# Mutating a nanobody against a bacterial CBS domain-containing protein

Target, a bacterial CBS domain-containing protein: MTIRNWGPVRDCMRTDVTEVDGRLDVLTALKTMKKVGATSLIVKRRDENDEYGMVLFSDIAKEVIAKNRAPERVNVYEIMSKPILTVRPDMEIRYCARLFENFGISHAPVVEDDKIIGMVSYYLLVLHGLPDLD

Starting nanobody, numbered sequentially rather than by an antibody scheme: QVQLVESGGGLVQPGGRLRLSCAASGFTLSIQYMQWYRQSPGTERELVAAIFVAGGITDYGDSVKGRFTISRDNAKTTVYLEMNSLKPEDTATYYCSAQTSTRDYWGRGTQVTVSS

In silico complex, binder last:
């Protein structure tokens, strides 16, 4: 039996990560996501002792739409996921997928030396991490 | 200061066993998970084992599954790697790492040599 090497998260991650301040309103955040084609945003740490946050479309659906709130009157920090699990770029994608399953998550920032260098998701693991689909 | 200190490496014959330890101290943020990695000269660093602090869930590199066991001291932030049925291919520097929500930390490594 041949052990398949699926490659590292670095090879499938999205590097055009958008970070926002937690005090940004959800309406403006949605406009930003639409403009850059993002399905998630990273929420900046307030200082070096703070943790990153993340906003997914599911957070907005659950906390704004389901609760009938006006998105221009809700700040990102009120609905974000925090703390969020982070991954290293050299993590092999098999283990990243297992990590996602174990924590029940679908997205994670990729960090190296205290810097966010990308973002990975189930979508990216599958479409960019699997063998060439051309 | 954050520290990860590995111990327990050494020389062992094929089929032998070793137990590595990694003691974590000085963390101000919660450790989400701890891992063992290994690297041989001329190769890429590879995951050996991971333990998630919440829930105690474990995962293993496919080449060591069934032979190695990762565990954690519930009273201390110390992680162990029990290595059984050691092979010459397991010869490497073994590194402990810990992940918080904002950064990763690495130990300096401990050498494991499996040789007849």
């Amino acid at each position: 039996m041949t052990i398949r090497n699926w490659g590292p998260v670095r090879d499938c991650m999205r590097t055009d990560v958008t970070e926002v301040d937690g005090r940004l309103d959800v309406l403006t955040a949605l406009k930003t996501m639409k403009k850059v084609g993002a399905t998630s945003l990273i929420v900046k740490r307030r200082d070096e002792n703070d943790e990153y946050g993340m906003v997914l479309f599911s957070d907005i659906a659950k906390e704004v739409i389901a609760k009938n709130r006006a998105p221009e009157r809700v700040n990102v920090y009120e609905i974000m996921s925090k703390p969020i699990l982070t991954v290293r770029p050299d993590m092999e994608i098999r283990y990243c997928a297992r990590l996602f399953e174990n924590f029940g998550i679908s997205h994670a920032p990729v960090v190296e030396d205290d810097k966010i260098i990308g973002m990975v998701s189930y979508y990216l693991l599958v479409l960019h991490g699997l063998p060439d689909l051309d | 200061q954050v520290q990860l200190v590995e111990s327990g490496g050494g020389l062992v014959q094929p089929g032998g066993r070793l137990r590595l330890s990694c003691a974590a101290s000085g963390f101000t943020l919660s450790i989400q998970y701890m891992q063992w990695y290994r690297q041989s000269p001329g190769t890429e660093r590879e995951l050996v084992a991971a333990i998630f602090v919440a829930g105690g869930i474990t995962d293993y590199g496919d080449s060591v599954k069934g032979r190695f066991t990762i565990s954690r001291d519930n009273a201390k932030t110390t992680v162990y790697l029990e290595m059984n049925s050691l092979k010459p291919e397991d010869t490497a520097t073994y590194y402990c790492s810990a992940q918080t929500s904002t950064r990763d930390y690495w130990g300096r490594g401990t050498q494991v040599t499996v040789s007849s």

Structures and binding outcomes alike are predictions drawn from computed models of the interface, not measurements.

Variant 1. The first mutation changes CDR1 leucine 29 to histidine. The leucine only grazes the target's Asn49 and Glu51. Predicted binding is diminished relative to the starting design, which remains the current lead. No reliable pose emerges, and such faint contacts do not explain the loss.

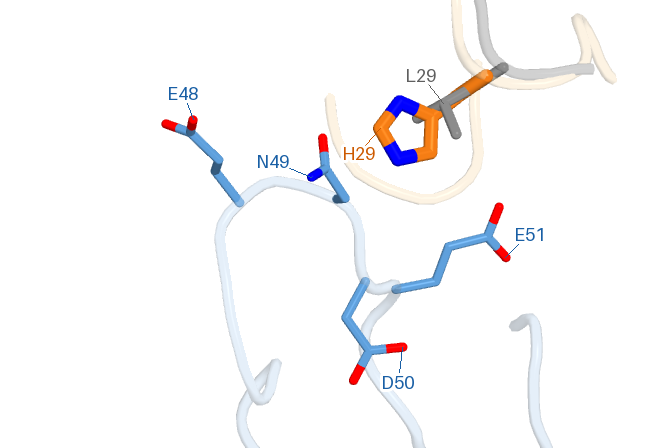
Leucine 29 to histidine near target Asn49 and Glu51, with the old side chain gray, the new one orange and target residues blue. Dashes in these pictures mark polar contacts in a single prediction; the discussion ignores those that don't recur across predictions.

Variant 2. In CDR3, glutamine 99 and serine 101 both become tyrosine. The glutamine hydrogen bonds to target Thr86, while the serine touches and hydrogen bonds to target Glu51. Incorporating the pair is expected to reduce affinity, so neither is kept. The model finds no convincing placement. Two large rings may crowd the loop, though neither can be blamed individually.

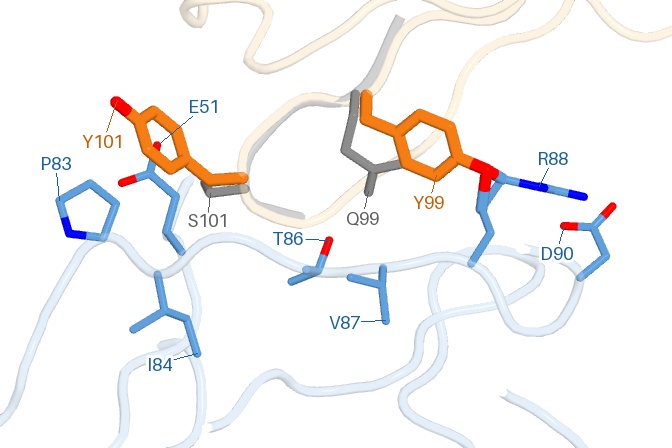
Glutamine 99 and serine 101 to tyrosine, near target Glu51 and Thr86.

Variant 3. This variant changes CDR1 serine 30 to arginine, where the serine makes no lasting target contact. Its predicted affinity is much higher, and it becomes the current lead. Arg30 forms a salt bridge with target Glu51. The binder's Gln32 also gains a hydrogen bond to target Thr86 and its Phe52 meets target Leu85, although its Arg103 loses a salt bridge to target Asp114. A long, positive side chain probably lets an idle position reach the target's acidic loop.

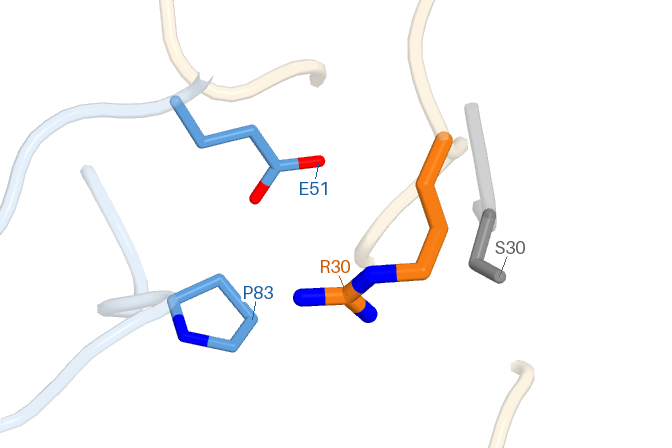
Serine 30 to arginine, with target Glu51 and Pro83.

Variant 4. Two CDR3 mutations change arginine 103 to lysine and aspartate 104 to proline. The arginine lies against target Asp113 and Asp114, forming a salt bridge with the former, and the aspartate rests on target Arg88. Modelled binding is far weaker than the current lead's, and both are discarded. No pose is trustworthy. Lysine keeps the charge but has less reach, and proline restricts the backbone, so either could be responsible.

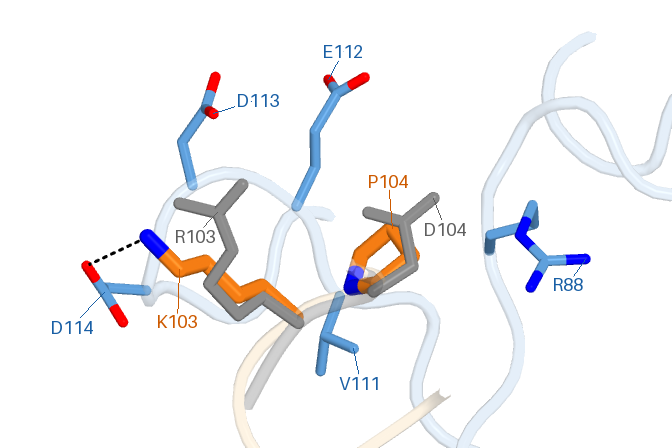
Arginine 103 to lysine and aspartate 104 to proline, near target Arg88, Asp113 and Asp114.

Variant 5. Next comes CDR3 serine 101 to alanine, at a position resting against target Glu51. With this mutation, binding is predicted to strengthen, and the variant becomes the current lead. Ala101 keeps that contact, while the binder's Phe52 and Gln99 gain packing with target Asn102 and Val87, respectively. A methyl group may fit this spot without the cost of partly burying a hydroxyl.

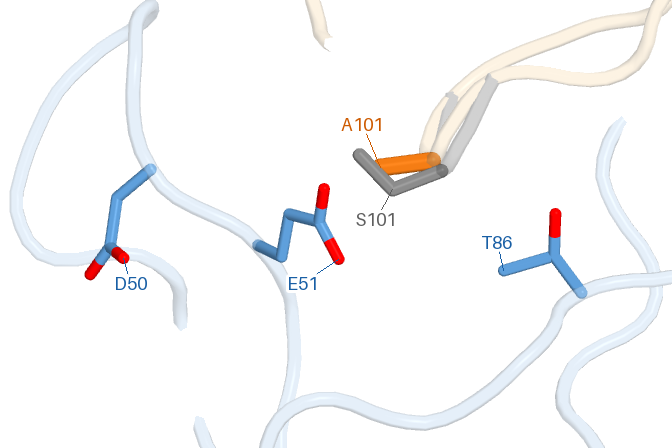
Serine 101 to alanine, with target Asp50, Glu51 and Thr86.

Variant 6. This mutation takes CDR1 tyrosine 33 to leucine. The tyrosine covers the target's Leu85, Met91 and Leu99 and hydrogen bonds to the backbone of its Thr86. Predicted binding is sharply diminished, so tyrosine stays. The complex cannot be modelled with confidence. Leucine is hydrophobic but offers neither the broad ring nor the hydroxyl, and this patch probably needs at least one of them.

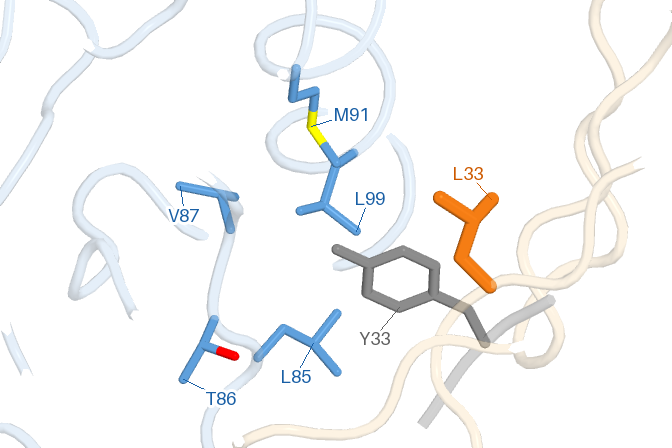
Tyrosine 33 to leucine, among target Leu85, Thr86, Met91 and Leu99.

Variant 7. Here CDR3 arginine 103, which forms a salt bridge with target Asp113 and touches target Asp114, becomes glycine. The mutation is expected to reduce affinity and is dropped. Gly103 merely brushes target Val111, and the binder's Thr102 loses its hydrogen bond to target Asp114. Removing the positive charge likely loosens the loop's hold on this acidic pair.

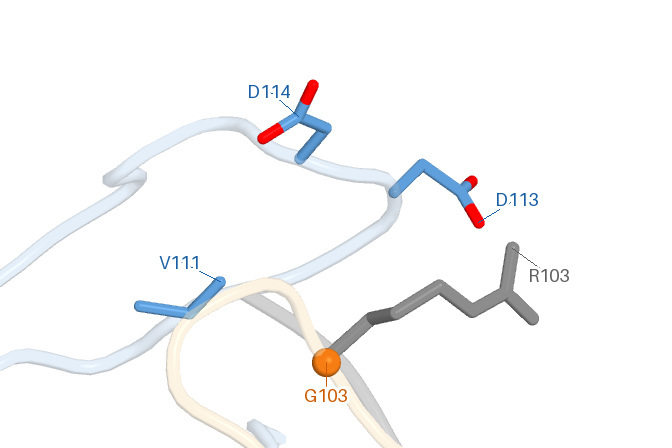
Arginine 103 to glycine, with target Val111, Asp113 and Asp114.

Variant 8. This variant changes CDR1 glutamine 32 to asparagine. On the target, the glutamine hydrogen bonds to Glu51, Thr86 and the backbones of Ile84 and Thr86, and lies against Leu85. Computed affinity is much lower than the current lead's, so glutamine is retained. No dependable pose appears. Asparagine carries the same amide on a chain one carbon shorter, suggesting that the network depends on precise reach.

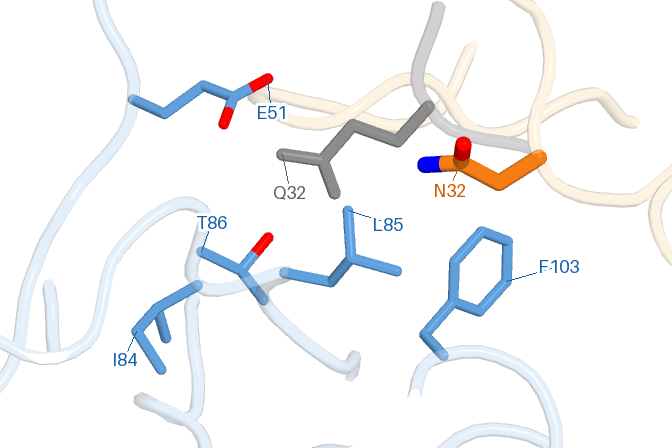
Glutamine 32 to asparagine, with target Glu51, Ile84, Leu85 and Thr86.

Variant 9. CDR2 isoleucine 57 and CDR3 aspartate 104 both become leucine. The isoleucine skims target Asn102, and the aspartate sits against target Arg88. Modelled binding is far weaker, and the pair is set aside. Leu57 meets target Phe103, Leu104 stays on Arg88, and CDR3 gains polar contacts. However, the binder's Tyr33 and Phe52 lose packing with target Met91 and Leu99, respectively, and its Leu47 loses a backbone hydrogen bond to target Tyr95. Disturbed central packing may outweigh the gains, but which mutation causes it is unresolved.

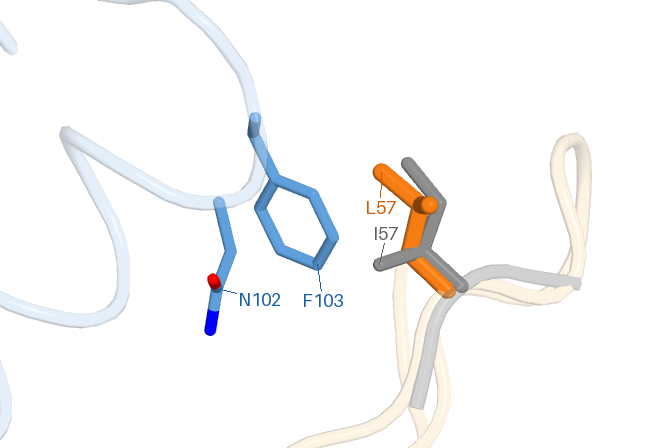
Isoleucine 57 to leucine, with target Asn102 and Phe103.

Variant 10. The mutations are CDR1 leucine 29 to proline and CDR2 phenylalanine 52 to leucine. The original leucine touches target Asn49, and the phenylalanine spans target Leu99, Asn102 and Phe103. Predicted binding persists about unchanged, and the current lead stands. Pro29 grazes target Glu48, and Leu52 keeps only the Phe103 contact. A salt bridge gained between binder Asp62 and target Arg98 may offset the lost packing.

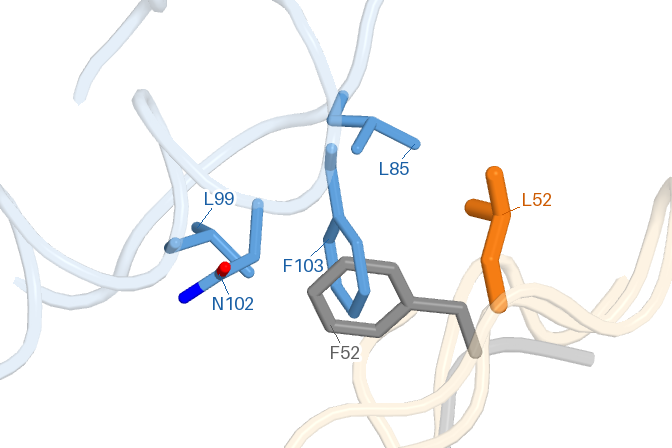
Phenylalanine 52 to leucine, with target Leu85, Leu99, Asn102 and Phe103.

Variant 11. This mutation takes CDR3 alanine 101, which sits against target Glu51, to leucine. Predicted binding is greatly diminished, and alanine stays. The model cannot settle on a pose. The space that accepts a methyl group is probably too tight for a larger, branched side chain.

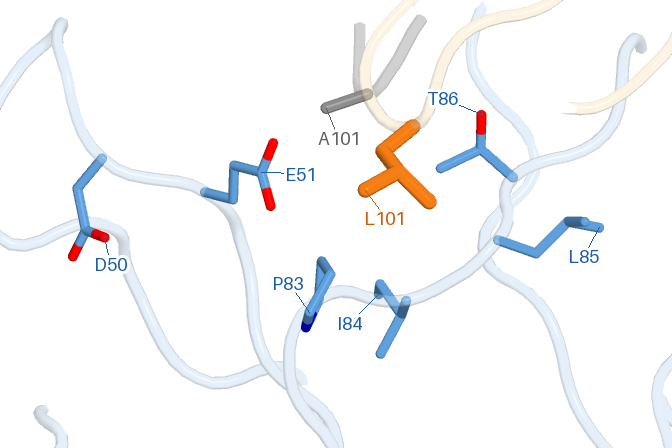
Alanine 101 to leucine, near target Glu51, Ile84 and Thr86.

Variant 12. This variant combines CDR1 threonine 28 to leucine with CDR3 aspartate 104 to serine. The threonine hardly reaches target Asn49, while the aspartate rests on target Arg88. Incorporating both is expected to boost affinity, making this the current lead. Leu28 has no stable target contact, and Ser104 remains against Arg88. The binder's Arg103 trades packing against target Asp114 for a salt bridge, while its Gln99 leaves target Val87. Removing the neighboring negative charge may free Arg103 to engage the target, but neither mutation is tested alone.

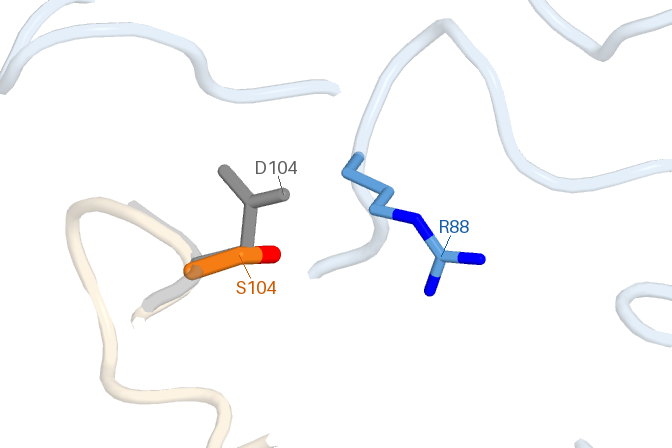
Aspartate 104 to serine, with target Arg88.

Variant 13. Here CDR2 valine 53 and CDR3 alanine 101 both become serine. The valine makes no consistent target contact, and the alanine touches target Glu51. Predicted affinity is much lower, so neither is carried forward. Ser53 remains out of contact, and Ser101 hydrogen bonds to Glu51. The binder's Tyr33 and Phe52 lose packing with target Leu85 and Asn102, respectively, which the added hydrogen bond apparently cannot repay.

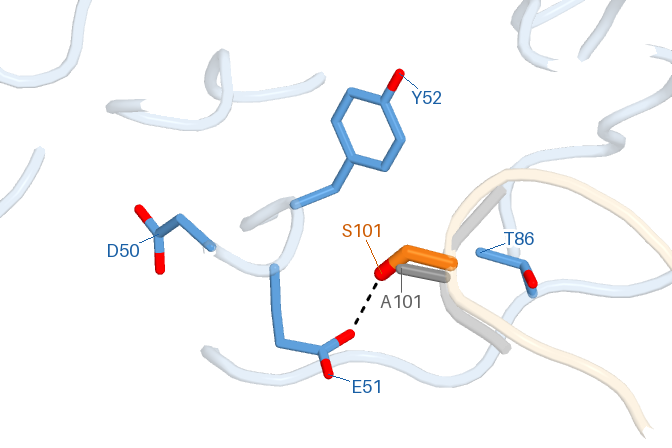
Alanine 101 to serine, with target Asp50, Glu51, Tyr52 and Thr86.

Variant 14. The mutation of alanine 101 to serine now comes alone, again replacing the methyl group against target Glu51. Modelled binding is far weaker than the current lead's, and alanine is kept. Ser101 still touches Glu51, and binder Asp62 gains a salt bridge with target Arg98. Yet the binder's Tyr37, Phe52 and Ser104 lose packing with target Tyr95, Asn102 and Arg88, respectively. The hydroxyl seems to alter how the whole binder sits, and could account for the previous result without the mutation at 53.

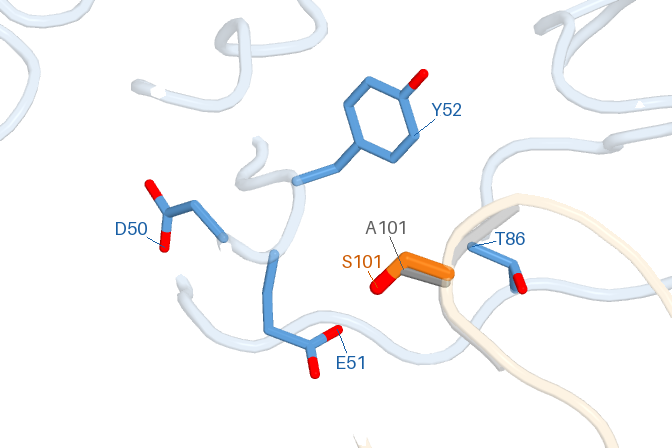
Alanine 101 to serine alone, near target Glu51 and Thr86.

Variant 15. The mutations are CDR1 tyrosine 33 to phenylalanine and CDR3 serine 104 to alanine. The tyrosine contacts target Leu85 and Leu99 and hydrogen bonds to the target's Thr86 backbone, while the serine touches target Arg88. With both applied, binding is predicted to weaken greatly, and they are dropped. Phe33 meets target Met91 and Leu99 but loses Leu85 and the hydrogen bond. Ala104 only grazes Arg88, and binder Gln32 loses its bond to target Glu51. The tyrosine hydroxyl is a plausible anchor, though two hydroxyls disappear together here.

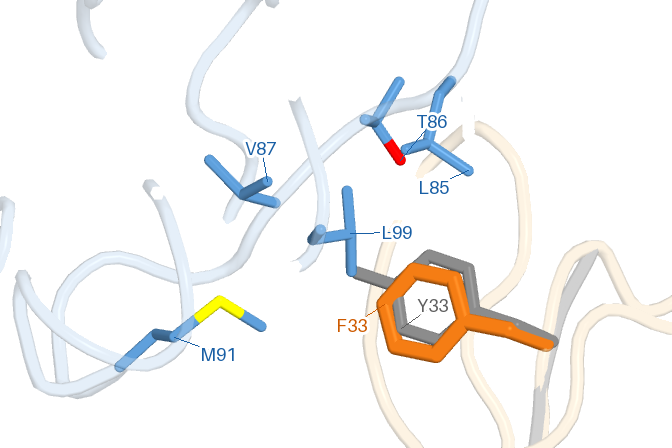
Tyrosine 33 to phenylalanine, among target Leu85, Thr86, Met91 and Leu99.

Variant 16. This mutation takes CDR3 arginine 103, now forming salt bridges with target Asp113 and Asp114, to isoleucine. Predicted binding is sharply diminished, so arginine stays. Ile103 touches Asp114 but cannot pair with either charge. The binder's Tyr33 and Phe52 also lose contact with target Leu85. As with glycine, an uncharged residue appears poorly matched to this acidic loop.

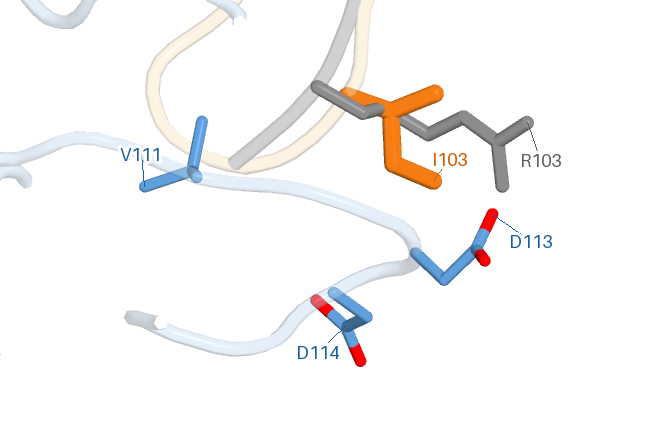
Arginine 103 to isoleucine, with target Val111, Asp113 and Asp114.

Variant 17. This variant changes CDR2 aspartate 59 to tryptophan. The aspartate forms a salt bridge with target Arg98, and touches and hydrogen bonds to target Asn102. The mutation is expected to reduce affinity and is not kept. Trp59 lies against target Tyr95 and Arg98, but binder Tyr37 loses its Tyr95 contact and binder Tyr60 its backbone hydrogen bond to Arg98. Added bulk seems a poor substitute for matched polar interactions.

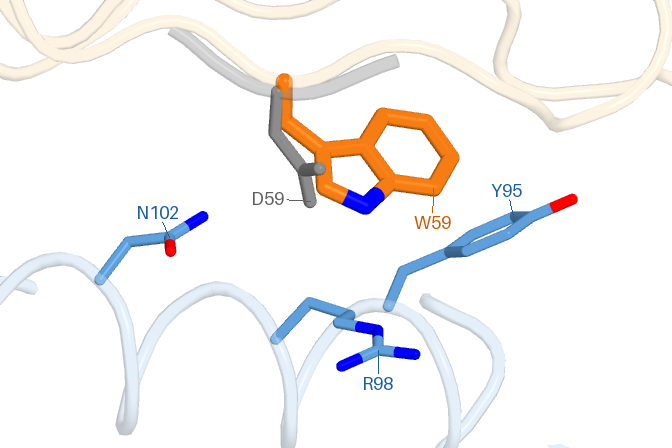
Aspartate 59 to tryptophan, with target Tyr95, Arg98 and Asn102.

The best design is variant 12, which carries threonine 28 to leucine, serine 30 to arginine, serine 101 to alanine and aspartate 104 to serine. Its interface is modelled with confidence, and its predicted binding is far stronger than the starting design's.

Final nanobody: QVQLVESGGGLVQPGGRLRLSCAASGFLLRIQYMQWYRQSPGTERELVAAIFVAGGITDYGDSVKGRFTISRDNAKTTVYLEMNSLKPEDTATYYCSAQTATRSYWGRGTQVTVSS

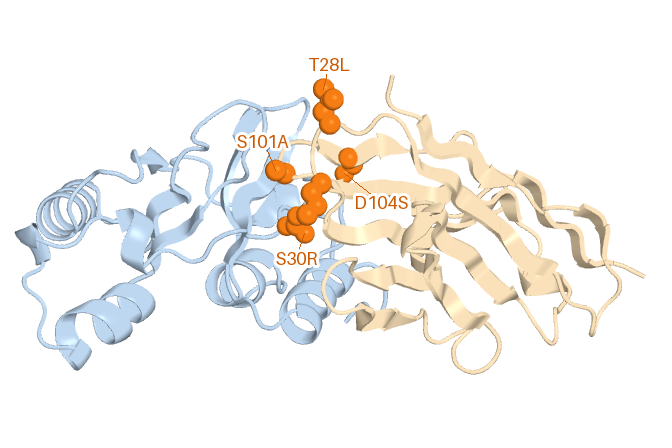
The final complex, with the target pale blue, the binder pale orange and side chains that differ from the start as orange spheres.

The predictions favor a binder that meets the target's acidic loops with long, positive side chains: Arg30 for target Glu51, and Arg103 for target Asp113 and Asp114. At the center, they favor Gln32 and Tyr33, which combine packing on target Leu85 with hydrogen bonds to the neighboring backbone. Binder position 101 does best with alanine, small and nonpolar, and position 59 with aspartate, opposite target Arg98 and Asn102. Binder Phe52 adds hydrophobic packing, though leucine is tolerated there alongside Pro29. Leu28 and Ser104 are supported only as a pair.

The models argue against shortening Gln32, replacing Tyr33, removing the charge at 103, placing a hydroxyl or bulk at 101, and trading the salt bridge at 59 for a large ring.